The target was a PknH-like extracellular domain-containing protein from Mycobacterium.

Target sequence: MKSRWAAALLAVSLLTGCTHAIAGTARPAAGLKPNPLTGEVIKGVLVDDVVLANMLGQPFKGDPRLPPRFGGREKLQAGLGDIQPAECAGVSTMTIRSAYESADVKNVARETWWSAGESGKVISVAEAVVALPTAADAAALFAQFTQQWNGCNGKTLTISGGALNFSDEITEVRVDNSVLAATVYVQAAGATGGRRPEARALGLRVNCLVEVEVAFFSVQNSADPGTGDPHTSAVTIAHAVMDKISARS

Starting minibinder sequence: MENLNLKQLGDIAFFQITDPDLGELVVFVWLFQDLDDPSKHYADYVFKDIETETLFVIREEVKV

The predicted pose of the binder on its target:
Amino acid sequence: MKSRWAAALLAVSLLTGCTHAIAGTARPAAGLKPNPLTGEVIKGVLVDDVVLANMLGQPFKGDPRLPPRFGGREKLQAGLGDIQPAECAGVSTMTIRSAYESADVKNVARETWWSAGESGKVISVAEAVVALPTAADAAALFAQFTQQWNGCNGKTLTISGGALNFSDEITEVRVDNSVLAATVYVQAAGATGGRRPEARALGLRVNCLVEVEVAFFSVQNSADPGTGDPHTSAVTIAHAVMDKISARS
Amino acid sequence: MENLNLKQLGDIAFFQITDPDLGELVVFVWLFQDLDDPSKHYADYVFKDIETETLFVIREEVKV
């Protein structure tokens, strides 16, 4: 009979011990926090063409020339040409290597989906996850990106030094539903035709940065299939990836 | 930005090119008809860099 009180007192002591561990350590207790995602498991957090078709109301396909990519920091994008101002490069160019230069990048997973129908509002969707060693590392980098993106709102980037020169206008930088978002209007110098909206999103979950790019045609016809929106669709996709990260962490 | 009123006619070509400055690019071509002048057509050449996955689009008037 007396041993039952020892078990009850032990349970109460364990509850109070959790608060002490959090207050006094350099790292959180492993049992109370999500585990960082590392290695090939991050490939499984990207959404596929079926999920994208449901979200955007139009079909998607892969291309064998642009297969899913997985690796270390070498799988970050090199970018096109010389981007000015350089501190804004990460707003227009998804997973650009220069934006991650100070980070200990462990893994990168990227994939691209193309419009599969005869018509649609969306040209393509690109999505990526960048895994850092810890959630604290990812949160620090996300805070840095938030400051950078906010400082770039309303600026025009020039991308030069290649066969083509580009002008990218960064607009509507904001935090939308806990995701950093922007609409970028892309125009090749000297080209006829209008500039095209590109929806950008950058999310944080556990040890991961999530990046999304949704590319649109410059002309939207209401009869064209799909529900893609240059202001909201990248954020919606980023949240889908973030939810999959949480489920696996 | 131009005030074109276009109808999407669909994708008409898909190929790869080598650019001396940009490297390997996937090119998708979408065809459009001008709804205000149906004899006019435009092509959107959608380029994507295979390594960087940077996307850009060039629109040209085309003869069909």

All structures and binding outcomes described here were predicted by computation, not measured.

## Trial 1: F14D

F14, in the binder's first strand, lay against target D63 and R65. The F14D variant was predicted to engage the target far more strongly than the starting design did, and it became the parent sequence. D14 formed a salt bridge with R65, although it also sat near the negatively charged D63. Pairing with the arginine probably outweighed that repulsion.

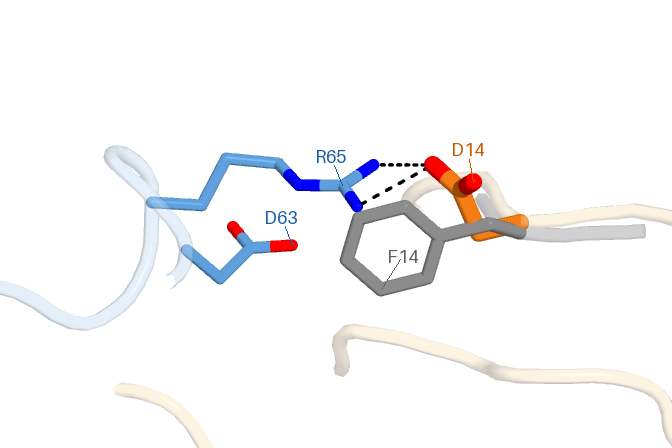
F14D beside target D63 and R65, with the old side chain in gray, the new one in orange and target residues in blue. These views use one predicted model apiece and draw its polar contacts as dashes; the text goes by what most predictions agree on, which may be fewer bonds.

## Trial 2: F15L

The next binder residue, F15, only grazed target R65. For the F15L variant, predicted binding persisted essentially unchanged, and the parent sequence was kept. L15 was just as marginal to the interface, and binder R59 lost its backbone hydrogen bond to target T192. An aromatic ring seemed unnecessary here when another hydrophobic side chain took its place.

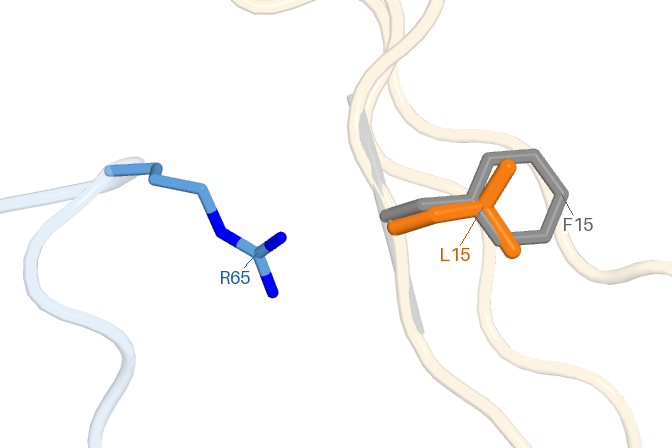
F15L shown with target R65.

## Trial 3: Q8H

Binder Q8, in the first strand, rested on target S119 and F217 and hydrogen-bonded to the backbone of G120. The computed effect of Q8H on binding was strongly unfavorable, and the replacement was dropped. The variant could not be placed reliably on the target, so its contacts were unknown. A rigid histidine ring may have been unable to reproduce the reach and hydrogen-bond geometry of glutamine.

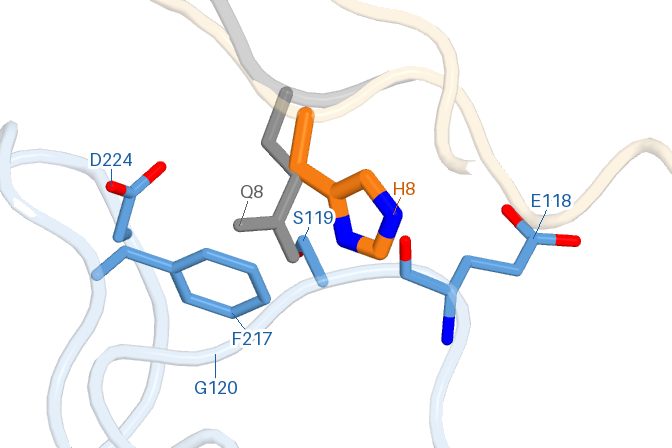
Q8H laid onto the parent's pose, with target E118, S119, G120, F217 and D224.

## Trial 4: L35V

L35 sat in a binder loop, in glancing contact with target N221. L35V yielded a binder predicted to be roughly equivalent to the parent sequence, which stayed in place. The shorter valine made no consistent contact with the target, suggesting that the leucine had contributed little.

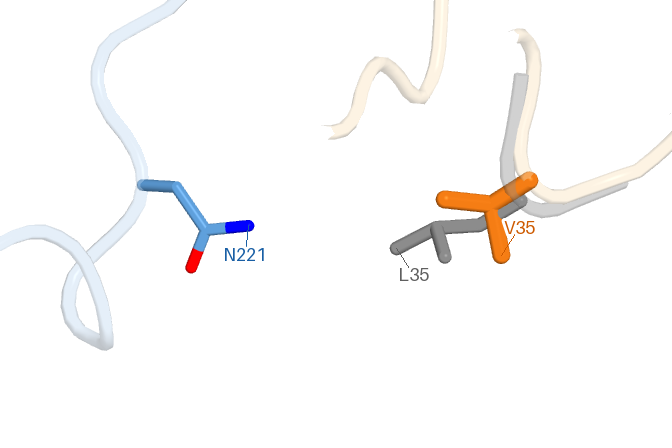
L35V shown with target N221.

## Trial 5: D49H

D49, in the binder's third strand, had no lasting contact with the target. In the model, D49H seemed favorable to binding, and it joined F14D in the parent sequence. H49 packed against target L80. Elsewhere, binder E51 picked up a backbone hydrogen bond to target R69, while binder R59 lost its own to target T192. A largely neutral ring probably suited the nonpolar L80 better than a carboxylate did.

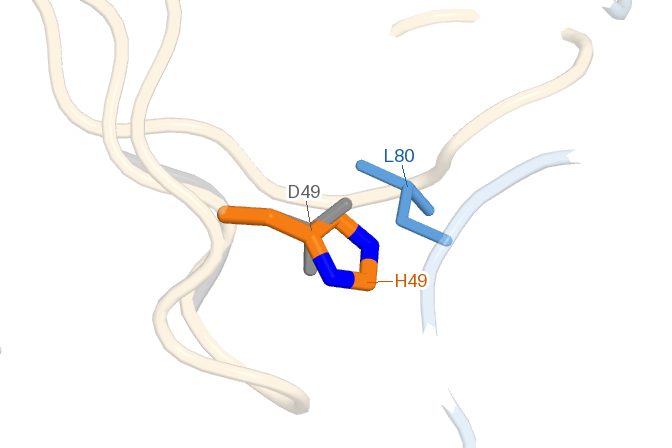
D49H next to target L80.

## Trial 6: L22V

From a binder loop, L22 reached target L80 and L164. The L22V variant was predicted to bind far worse and was set aside. No dependable bound arrangement emerged. Valine is shorter than leucine and branches closer to the backbone, so it may have failed to reach this hydrophobic patch or may have distorted the loop.

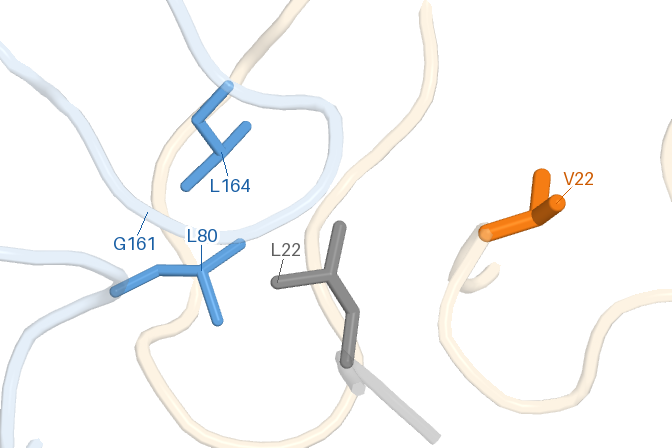
L22V laid onto the parent's pose, with target L80, G161 and L164.

## Trial 7: V26Q

V26, in the binder's second strand, packed against target R65 and L66. The V26Q variant engaged the target less strongly in the prediction than the parent sequence did, and was not retained. Q26 hydrogen-bonded to R65 and still touched L66. Binder Q8 and I50 gained contact with target D224 and L66, respectively, while binder R59 lost its hydrogen bond to target S218. The new interactions apparently did not compensate for removing a compact nonpolar residue well suited to a strand.

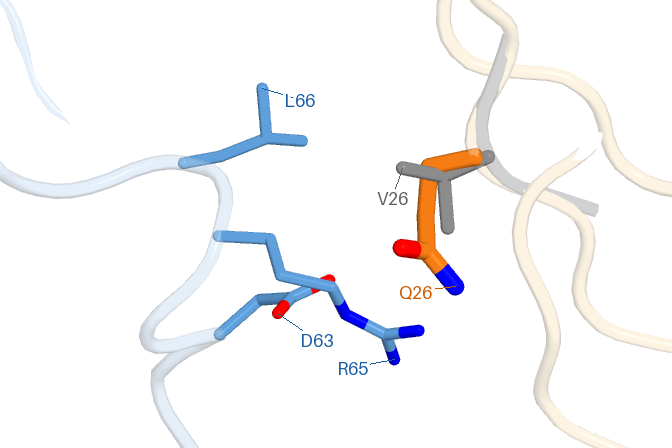
V26Q among target D63, R65 and L66.

## Trial 8: F15Y

F15Y added a hydroxyl to the first-strand binder ring that skimmed target R65. Modelled binding stayed about the same, and the parent sequence kept F15. Y15 likewise hardly reached R65. The position appeared to accept different bulky, uncharged side chains without adding much to the interface.

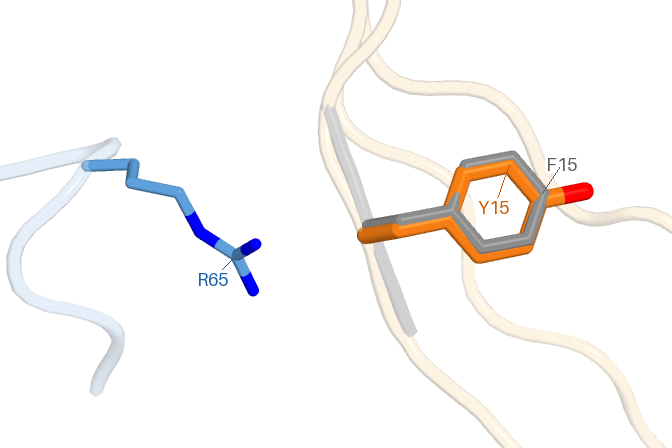
F15Y shown with target R65.

## Trial 9: D14M

Binder D14 formed a salt bridge with target R65 while lying close to the like charge of target D63. The predicted effect of D14M was unfavorable, so aspartate stayed. M14 rested against D63, and binder R59 gained contact with target G193, but the salt bridge was gone. With both methionine and phenylalanine ranking below aspartate, charge pairing seemed more valuable here than nonpolar bulk.

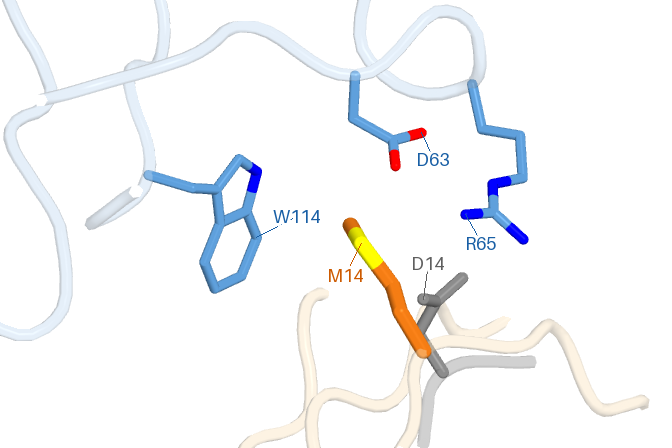
D14M with target D63, R65 and W114.

## Trial 10: I50P

I50, in the loop between the binder's third and fourth strands, hydrogen-bonded through its backbone to target R69. I50P yielded a much looser binder in the prediction and was discarded. P50 only brushed target R65, L66, R69 and R110. Binder E51 traded its backbone hydrogen bond to R69 for one to R110, T52 lost its backbone bond to R110, and E53 stopped packing against R69. Replacing isoleucine probably reshaped the loop, at a cost that new contacts elsewhere, including a backbone hydrogen bond between binder G10 and target E118, did not offset.

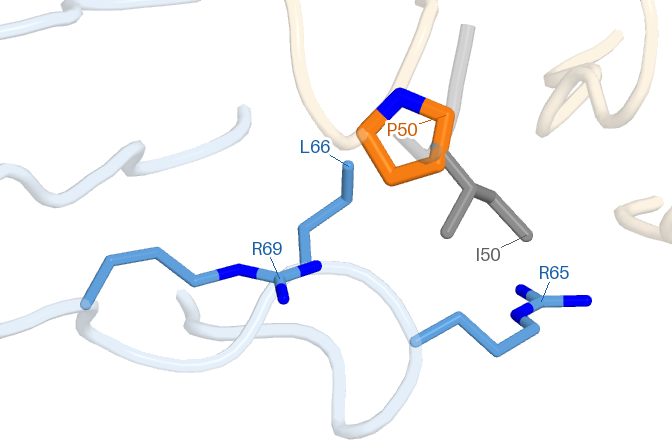
I50P with target R65, L66 and R69.

## Trial 11: V26E

V26E placed an acid where the binder's second-strand valine lay against target R65 and L66. This replacement appeared highly unfavorable to predicted binding, and V26 was kept. E26 packed against R65 and formed a salt bridge with it, but came close to target D63. Binder E24 also paired with R65, while binder D14 lost its bridge. The acids may simply have competed for the same arginine, and, as with glutamine, the valine's compact nonpolar fit was given up.

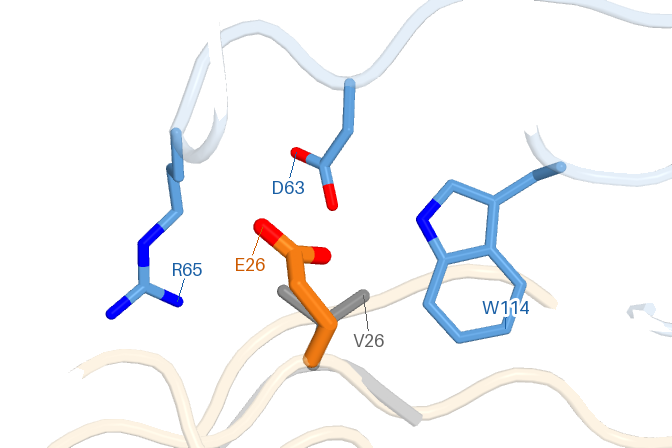
V26E with target D63, R65 and W114, the old binder laid onto the new pose.

## Trial 12: R59I

R59, in the binder's fourth strand, hydrogen-bonded to target S218. The R59I variant was expected to bind about as well as the parent sequence and was not adopted. I59 made a backbone hydrogen bond to target T192 and touched G193, and binder M1 also reached T192. Meanwhile, binder D21 and V46 lost contact with target G162 and W114, respectively. The gains and losses plausibly cancelled.

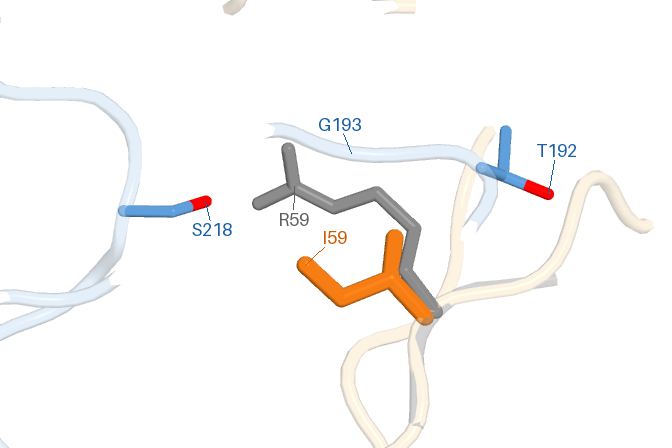
R59I with target T192, G193 and S218, the old binder laid onto the new pose.

## Trial 13: F15E

F15E put a charge in the binder's first strand, where phenylalanine made only slight contact with target R65. The variant was computed to engage the target far less strongly than the parent sequence did, and was rejected. It had no trustworthy placement on the target, so contacts could not explain the result. Since leucine and tyrosine were tolerated, a large hydrophobic side chain here may have supported the binder's own fold.

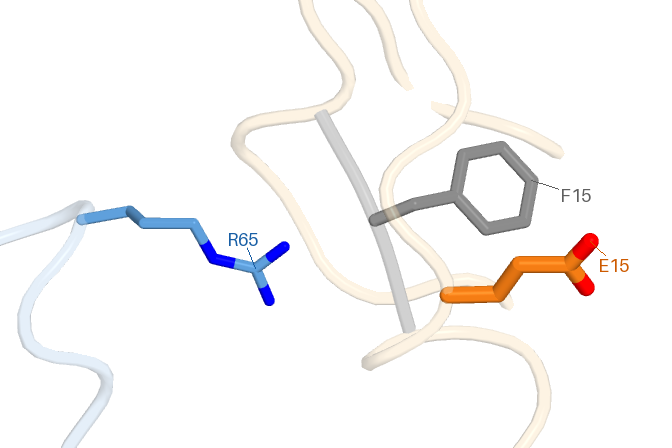
F15E shown with target R65.

## Trial 14: D19M

The binder loop residue D19 lay just within reach of target A163. For the D19M variant, predicted binding remained much as before, and the parent sequence was unchanged. M19 found no stable partner on the target. Binder R59 gained contact with target G193, and binder V46 lost contact with target W114. Position 19 seemed too peripheral for this change in chemistry to matter.

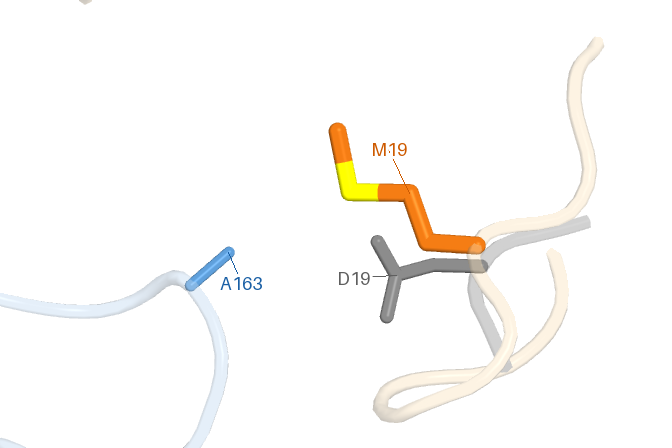
D19M near target A163.

## Trial 15: L4W

L4, in the binder's N-terminal loop, touched target G193. The computed effect of L4W on binding was essentially null, and leucine was retained. W4 spread across target T192, G193, G194 and V219, and binder R59 regained its backbone hydrogen bond to T192. The broader contact brought no clear benefit, perhaps because these target loops offered little burial for a large ring.

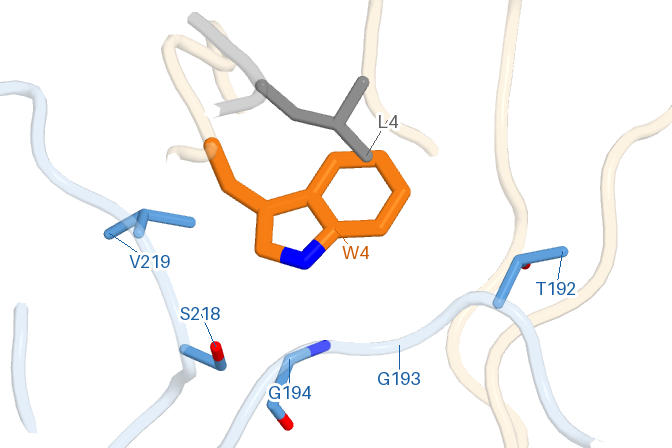
L4W with target T192, G193, G194, S218 and V219.

## Trial 16: E51I

Binder E51, in the loop before the fourth strand, made a backbone hydrogen bond to target R69. Placed in the parent sequence, E51I seemed inconsequential for predicted binding and was not carried forward. I51 only skirted target R69 and R110. Binder L6 gained a backbone hydrogen bond to target N221, while binder V46 lost contact with target W114. The glutamate's charge was apparently dispensable despite the nearby arginines.

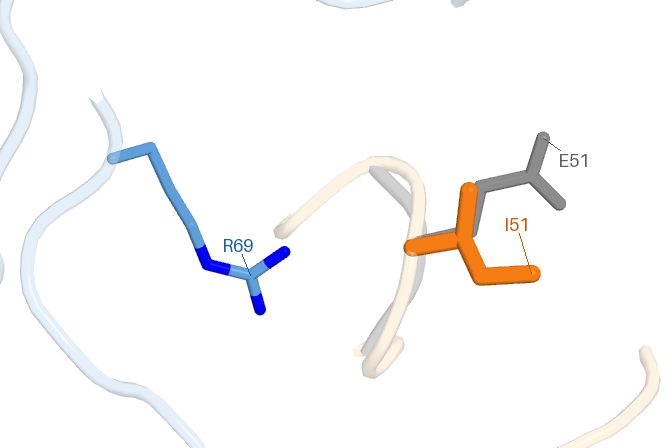
E51I next to target R69.

## Trial 17: F28K

F28, in the binder's second strand, lay against target D63 and W114. The F28K variant was predicted to bind better, and it became the parent sequence. K28 kept the W114 contact, although it approached the positive charges of target K61 and R65. Binder W30 gave up target S115 and gained W114 and I123. Binder K48 exchanged packing against target T112 for a hydrogen bond to the backbone of W113, and binder D14 no longer sat close to target D63. These adjustments around the lysine may have outweighed its unfavorable charge neighbors.

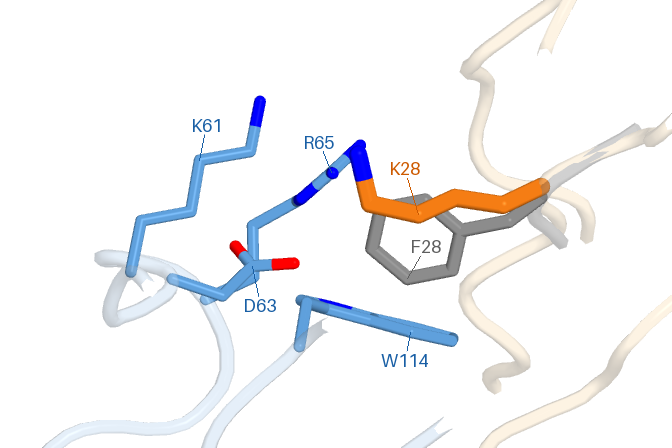
F28K among target K61, D63, R65 and W114.

## Trial 18: I50N

In this parent sequence, the binder loop residue I50 rested on target L66 and made a backbone hydrogen bond to target R69. The I50N variant engaged the target far more weakly in the model and was not kept. The binder shifted on the target, leaving N50 in faint contact with target A163. Binder L22 lost target L80 and L164, and binder L4 lost target G193. Asparagine, unlike proline, retains a backbone NH, so the two results together suggested that the isoleucine side chain itself helped seat the loop.

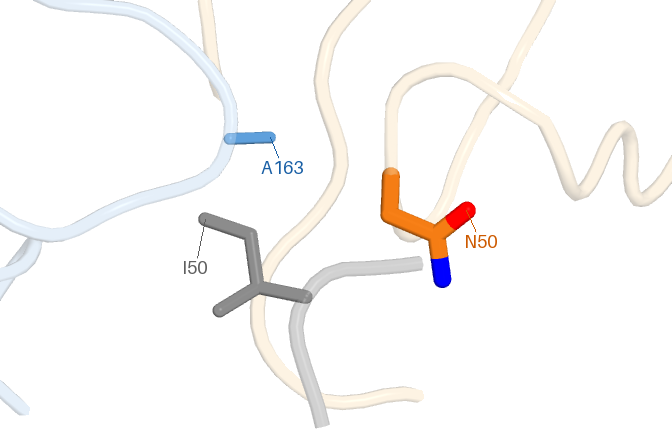
I50N with target A163, the old binder laid onto the new pose.

## The resulting design

The best design was F14D/F28K/D49H. Its predicted binding was far better than that of the starting design, and its interface was modelled with confidence.

Final sequence: MENLNLKQLGDIADFQITDPDLGELVVKVWLFQDLDDPSKHYADYVFKHIETETLFVIREEVKV

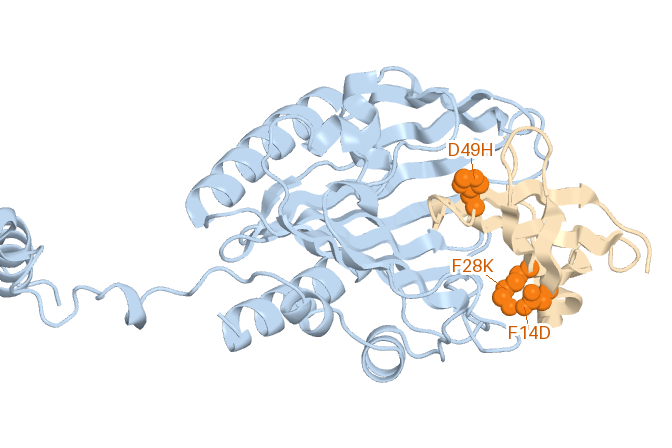
The final complex, with the target in pale blue, the binder in pale orange and the side chains of F14D/F28K/D49H as orange spheres.

## What the predictions favored

Around target R65, the predictions favored aspartate at binder position 14 for a salt bridge and a compact nonpolar valine at 26, where glutamine and especially glutamate fared worse. Lysine was preferred to phenylalanine at binder position 28, against target W114. Target L80 was best served by histidine at binder position 49 and leucine at 22, which also reached target L164. The predictions further favored keeping binder Q8, bonded to the backbone of target G120, and binder I50, in the loop facing target L66 and R69.

Other parts of the modelled interface were never varied, so their preferences remained untested. Binder W30, F32, V46 and F56 covered hydrophobic target residues including W114, I123, F166 and F217. Binder K48 hydrogen-bonded to target T112, W113 and S124, and binder E53 formed salt bridges with target R69 and R110.

The binder replacements most strongly disfavored were histidine at 8, glutamate at 15 or 26, valine at 22, and proline or asparagine at 50. Position 15 tolerated leucine and tyrosine, and the replacements tried at 4, 19, 35, 51 and 59 made little predicted difference.